The target was a fluoroacetyl-CoA-specific thioesterase-like domain-containing protein from Stackebrandtia, possibly just one domain of it. Its site combined an exposed strand with a neighbouring helix and the loop that followed.

Target sequence: MRDLTELDPTALQDVSGRVETIVTQADTAQSLGSGDVPVLGTPRVLALAEAAIVMSLTRRIPTTMTTVGTRVRLRHLAAVPLGRMVAARARLRGRDGNKLTFDISLVDGDNNLVADGEIERALVDRADFLTRLD

Starting minibinder, 69 residues: MTRIYELQFDINGREYEAKLEIDDDDDDDILSVTLSLGRHRAEANQPFEVESIEELQREFGPVVELLVQ

The predicted pose of the binder on its target:
Amino acid sequence: MRDLTELDPTALQDVSGRVETIVTQADTAQSLGSGDVPVLGTPRVLALAEAAIVMSLTRRIPTTMTTVGTRVRLRHLAAVPLGRMVAARARLRGRDGNKLTFDISLVDGDNNLVADGEIERALVDRADFLTRLD
Amino acid sequence: MTRIYELQFDINGREYEAKLEIDDDDDDDILSVTLSLGRHRAEANQPFEVESIEELQREFGPVVELLVQ
Repeated sequence: MRDLTELDPTALQDVSGRVETIVTQADTAQSLGSGDVPVLGTPRVLALAEAAIVMSLTRRIPTTMTTVGTRVRLRHLAAVPLGRMVAARARLRGRDGNKLTFDISLVDGDNNLVADGEIERALVDRADFLTRLD
Repeated sequence: MTRIYELQFDINGREYEAKLEIDDDDDDDILSVTLSLGRHRAEANQPFEVESIEELQREFGPVVELLVQ
């Protein structure tokens, strides 16, 4: 709990991450129940952005801590068909107490903008968070 | 110098194999790290101290868990 305020400020400098993948049938709006077409579904766009965030934070925060999503703002701007590449990037914009704010964007294999947005995550003590859920 | 670790994960009863590559430039506390898992590739610059395969599997488990969903 108090360890959240004791985190070394330099541990969170230049935090960024990237995840790339090839769109499979399981990633489509059709398969995810978010549409009826075989293109990258919006739920998967968000999941890829969050994976980039988690990758960016790996070994940057103690394993006794984790982050949980609290707010998402997302624009899904272009379709990515089955079989095509998509890459998500996340960069830590800033920290306010236990709130971490990330800028995210996704591009396709031709570097065309697919999505962008902002994700807030709460930095929490893992055990304390789970105890409060009862 | 590039160091390569082969990691294994058990997520919801399924086994996954991933490769962790670390590009250690001589003058950095922060290293270029790449995790490859099937069709996925995740990258970041991270502080890195090698401790054990088991610890790496614990630390990278969360990102693998997200990728295989």

The binder's fourth strand lay along the target's strand, with binder R41 and E43 forming backbone hydrogen bonds to target E20 and R18. The binder's helix faced target A51, V54 and M55 and the loop carrying target T58 and R59. All structures and binding effects here were estimated by computation, and it would take experiments to confirm them.

Round 1 tried V63->Y in the binder's helix, and the modelled interaction got weaker. The valine had rested against target M55, while the tyrosine also reached target A51 and V54. Elsewhere, binder E49 lost its backbone hydrogen bond to target R59. The bulky ring may have shifted the fit, so touching more of the target did not pay. The starting design remained the running best.

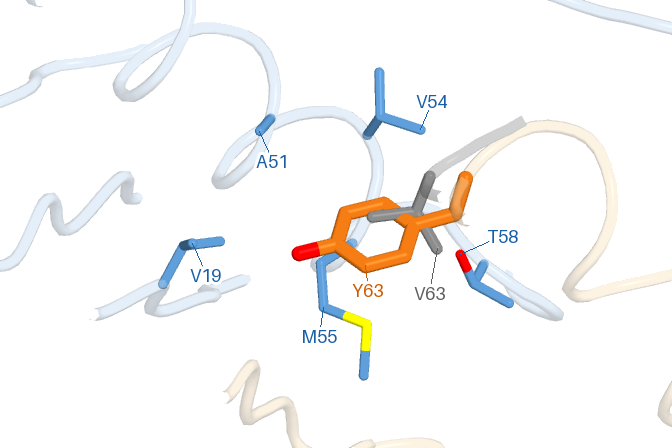
V63->Y near target A51, V54 and M55, with the old side chain in gray, the new one in orange and target residues in blue. These views use one predicted model apiece and draw its polar contacts as dashes; the text counts only contacts that most of the models share.

Round 2 made E59->D in the same helix, for a predicted gain. Like the glutamate, the aspartate lay against target R59 and formed a salt bridge with it, and binder R58 now met target T63 as well. Perhaps the shorter acid held the same charge pair with less flexibility to give up. This became the running best, and D59 was carried forward.

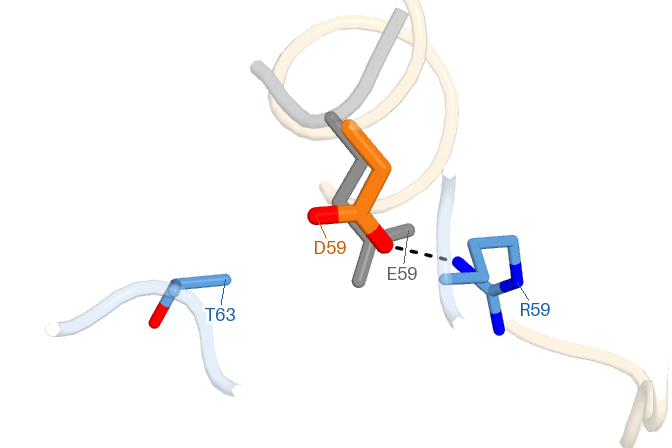
E59->D with target R59 and T63.

In round 3, V33->I on the binder's third strand left the design less likely to bind, by the model. Both side chains only grazed target M55. The extra carbon bought no new contact, and the interface offered no clear reason for the loss.

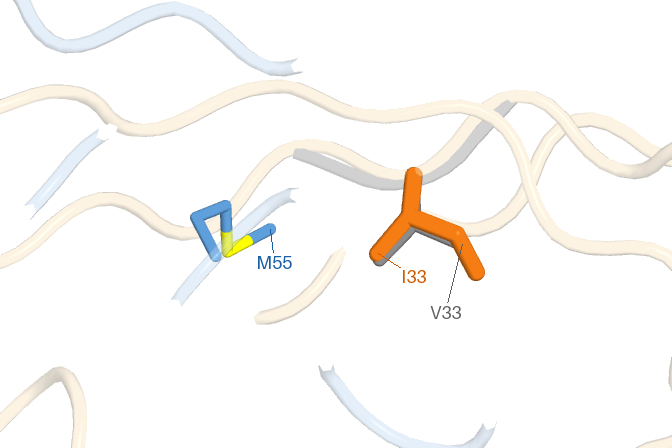
V33->I beside target M55.

Round 4 put E43->W on the fourth strand and gave a predicted loss. The backbone pairing with target R18 survived, but the glutamate's salt bridge to that arginine gave way to simple contact with the tryptophan. An aromatic ring can sit well against arginine, yet here the opposite charge seemed to be worth more.

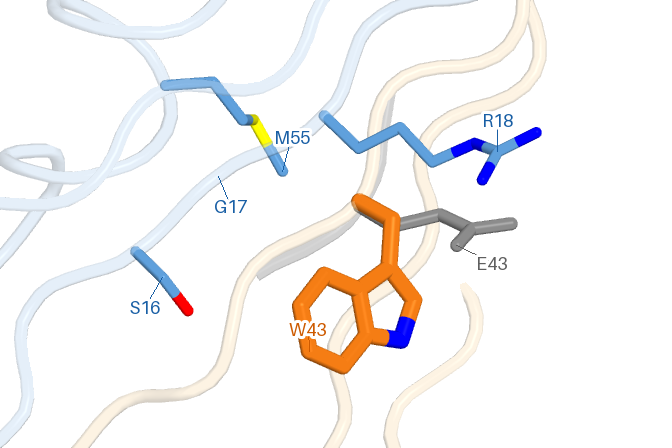
E43->W with target S16, G17, R18 and M55.

With A44->M in round 5, the prediction stayed about level. This fourth-strand position touched target M55 with either side chain. Binder E55 gained a salt bridge to target R59, but binder N45 lost its backbone hydrogen bond to target R60, and binder Q46 lost its bonds to the backbone of target M55 and T58. The changes may have cancelled out, and the alanine stayed.

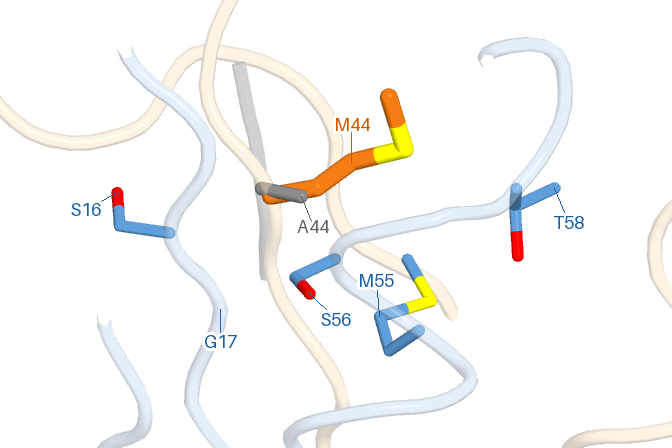
A44->M among target S16, G17, M55, S56 and T58.

Round 6 tested R58->Y in the binder's helix, with no real change in predicted binding. The arginine had touched target T63 while sitting close to the like charge of target R59. Tyrosine kept the contact and removed that charge. Binder N45 also gained hydrogen bonds to target D14, while binder Q46 lost its bond to the backbone of target T58. The exchange brought no net benefit and was not kept.

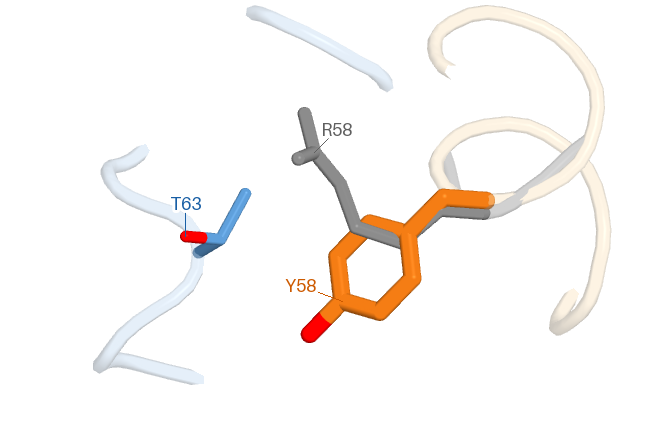
R58->Y next to target T63.

L56->Q, in round 7, weakened the modelled interaction. This helix leucine had only brushed target R59, and the glutamine made no lasting contact. Binder R41 lost its side-on contact with target E20, and binder F60 lost its contact with target R59. New contacts, from binder R39, V63 and L67 to target T24, V54 and V19 respectively, did not make up for it. Such scattered changes suggested that the leucine helped seat the binder's own helix.

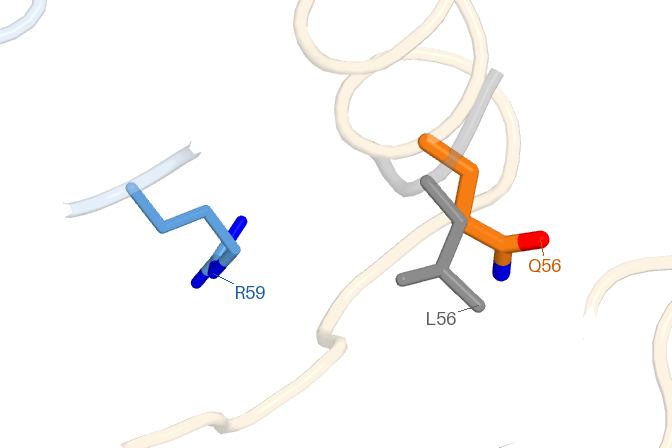
L56->Q near target R59.

Round 8 introduced F60->I, also in the helix, and the result was a predicted loss. The phenylalanine had spanned target M55, T58 and R59, whereas isoleucine reached only M55. Binder V63 picked up target V54, and binder R58 let go of target T63. Being hydrophobic was apparently not enough without the ring's reach toward the target's loop.

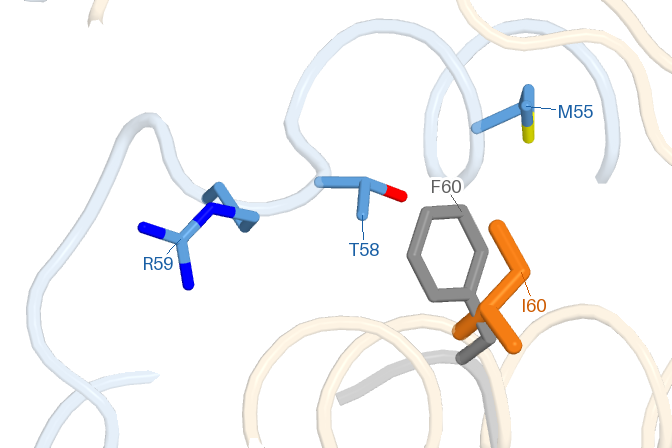
F60->I facing target M55, T58 and R59.

Round 9 changed a binder loop with E51->I, and the design was about as likely to bind as the running best, by the model. The glutamate's salt bridge to target R59 dwindled to a glancing touch. Binder L56 settled against that arginine, while binder Q46 lost its hydrogen bond to target M55 and its close fit against T58. This salt bridge looked dispensable, possibly because binder D59 already paired with the same arginine. The substitution was not adopted.

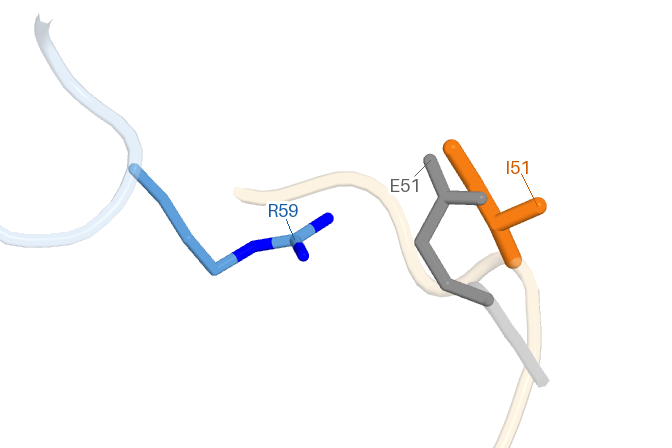
E51->I beside target R59.

In round 10, R41->D on the fourth strand caused a large predicted loss. The arginine had paired backbone to backbone with target E20 and lain against that residue. With aspartate, the binder could not be placed reliably, so there were no new contacts to read. A negative charge beside target E20 was a plausible cause, as was aspartate's poor fit in strands generally.

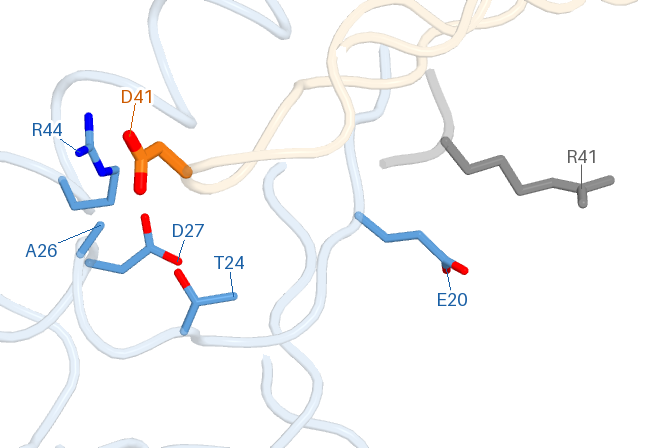
R41->D overlaid on the earlier design's pose, with target E20, T24, D27 and R44.

Round 11 tried F60->V, and the modelled interaction got much weaker. Where the ring had covered target M55, T58 and R59, valine just skimmed T58. Binder Q46 also lost its hydrogen bond to target M55, and binder F48 came away from target R59, although binder V63 gained target V54. As with isoleucine, the side chain seemed unable to fill the ring's place.

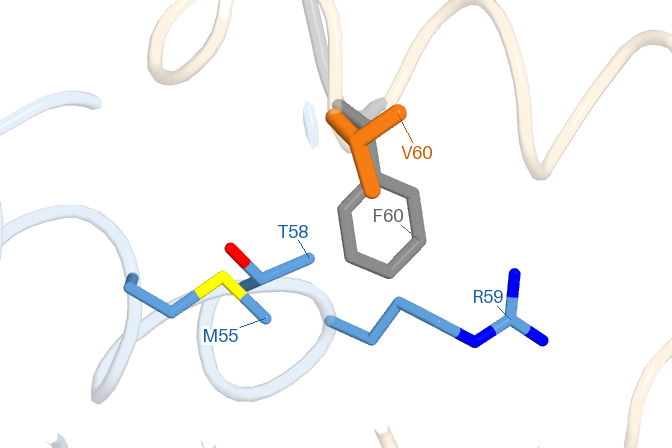
F60->V with target M55, T58 and R59.

A42->E in round 12 made the design far less likely to bind, by the model. The alanine had been tucked against target M55 from the fourth strand, and the glutamate variant had no trustworthy bound arrangement. A longer, charged side chain would probably have been both crowded and cut off from water in this hydrophobic spot.

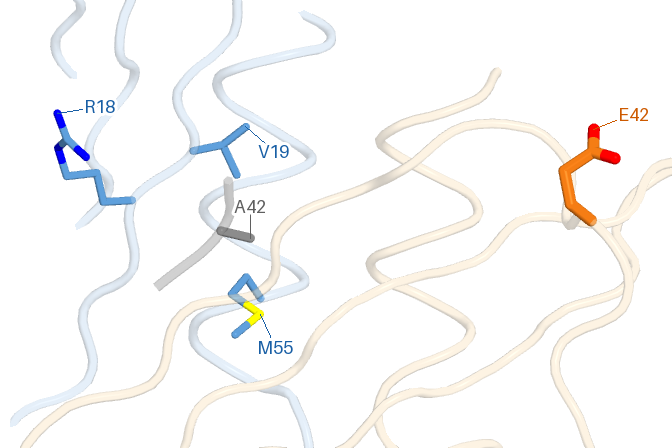
A42->E overlaid on the earlier design's pose, with target R18, V19 and M55.

Round 13 made F48->Q in the loop after that strand, leaving predicted binding essentially unchanged. The phenylalanine had leaned on target R59, and the glutamine did not hold any contact. Binder Q46 took up contact with R59, giving up its hydrogen bond to target M55 and its fit against T58. This ring appeared replaceable, but the running best kept it.

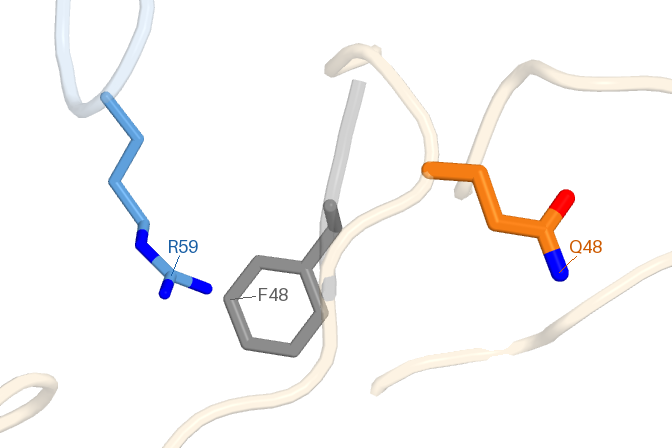
F48->Q near target R59.

Round 14 tested F60->A and produced a predicted loss. Alanine kept none of the ring's contacts with target M55, T58 and R59, and binder Q46 lost its hydrogen bond to M55. Binder V33 and V63 moved against target M55 and V54 respectively, and binder E55 formed a salt bridge with target R59. That partial compensation might explain why alanine fared less badly than valine. Either way, the losses did not simply follow size.

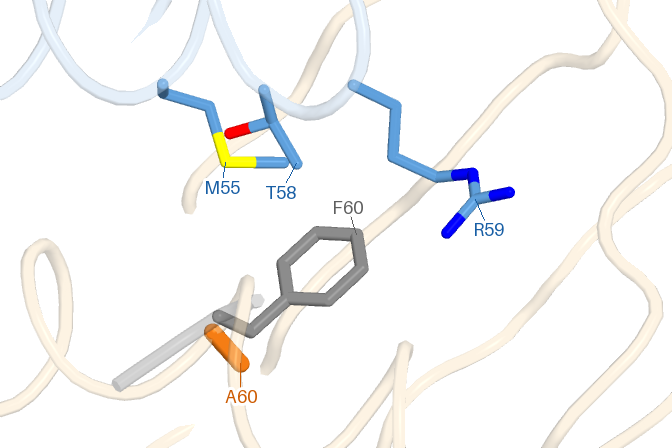
F60->A opposite target M55, T58 and R59.

With F60->Y in round 15, the modelled interaction got stronger. Tyrosine covered target M55, T58 and R59 just as phenylalanine had, and binder V33 now rested properly against M55. The hydroxyl showed no hydrogen bond to the target, so the gain may have come from a subtly better seating of the ring. This became the running best, carrying Y60 forward with D59.

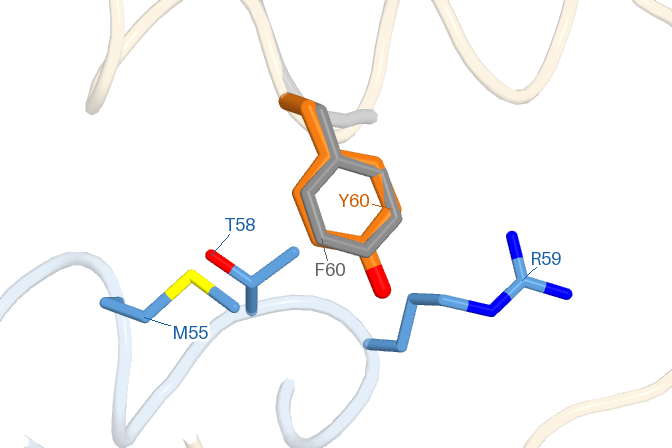
F60->Y against target M55, T58 and R59.

Round 16 placed D10->E on the binder's first strand, and the prediction hardly moved. Neither acid engaged the target, and the charge was conserved. The aspartate was retained.

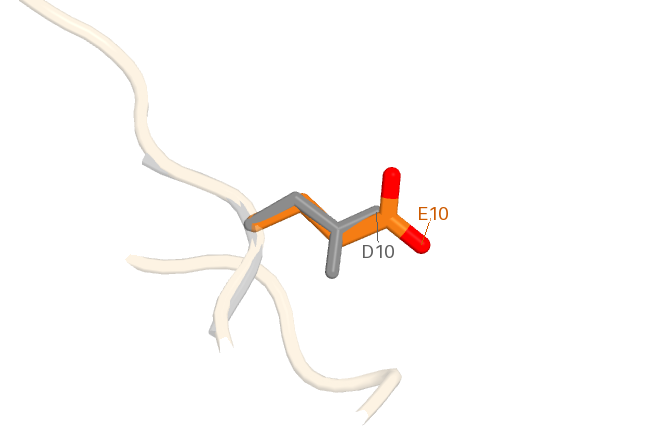
D10->E, with no target residue close enough to draw.

K19->R on the binder's second strand, in round 17, was neutral by the model. It exchanged one positive side chain for another at a position out of contact with the target, and it was not kept.

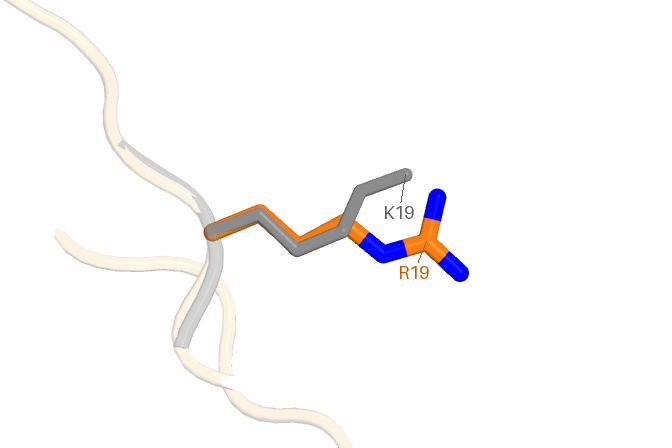
K19->R, with no target residue near enough to appear.

In round 18, Q57->R gave neither a predicted gain nor a loss. Although it lay in the helix that met the target, this binder position made no sustained contact before or after, which probably let it tolerate the added charge. The glutamine stayed.

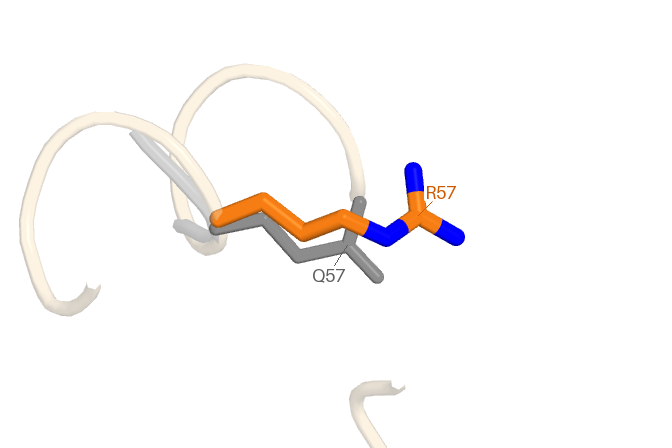
Q57->R, with no target residue within drawing range.

Round 19 tried L56->F, and the design became less likely to bind, by the model. Both residues made only fleeting contact with target R59, so the contacts did not account for the loss. Since glutamine had also done worse here, leucine's particular shape may have mattered for the binder's own core.

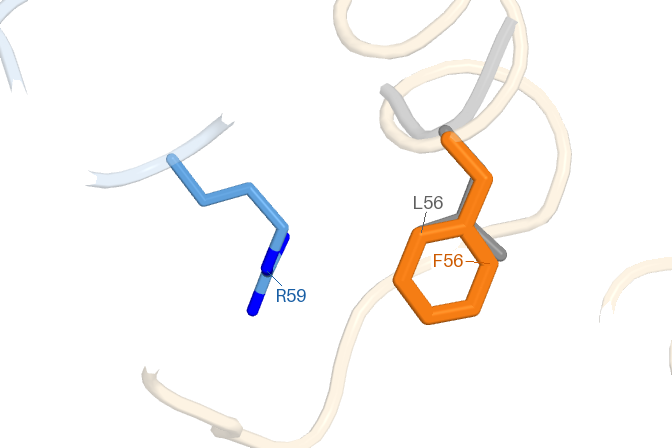
L56->F near target R59.

The best design overall was the one from round 15, carrying E59->D + F60->Y. It was predicted to bind better than the start, with a confidently modelled interface.

Final sequence: MTRIYELQFDINGREYEAKLEIDDDDDDDILSVTLSLGRHRAEANQPFEVESIEELQRDYGPVVELLVQ

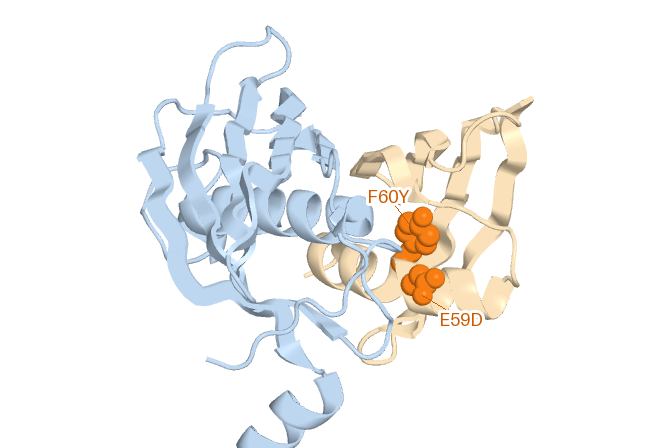
The final complex, with the target in pale blue, the binder in pale orange and the side chains from E59->D + F60->Y as orange spheres.

Against this target, the predictions favored a strand paired with target R18 and E20, with charges to suit: glutamate at binder 43 facing R18, and arginine rather than an acid at binder 41 beside E20. Binder R39 and H40 added hydrogen bonds to target T21, and R39 a salt bridge to target D27, though neither was varied. Around target M55, the preference was for compact nonpolar residues at binder 33, 42 and 63, with an aromatic ring at binder 60 spanning target M55, T58 and R59. Tyrosine did best there. Next to it, aspartate at binder 59 beat glutamate as the partner for target R59, while binder 44, 48, 51 and 58 each tolerated the substitution tried.

The changes to avoid, by the model, were above all an acid at binder 41 or 42 and an aliphatic residue at 60, especially valine. Extra bulk at 33 or 63, trading away the salt bridge at 43, and replacing binder L56 with glutamine or phenylalanine also brought predicted losses.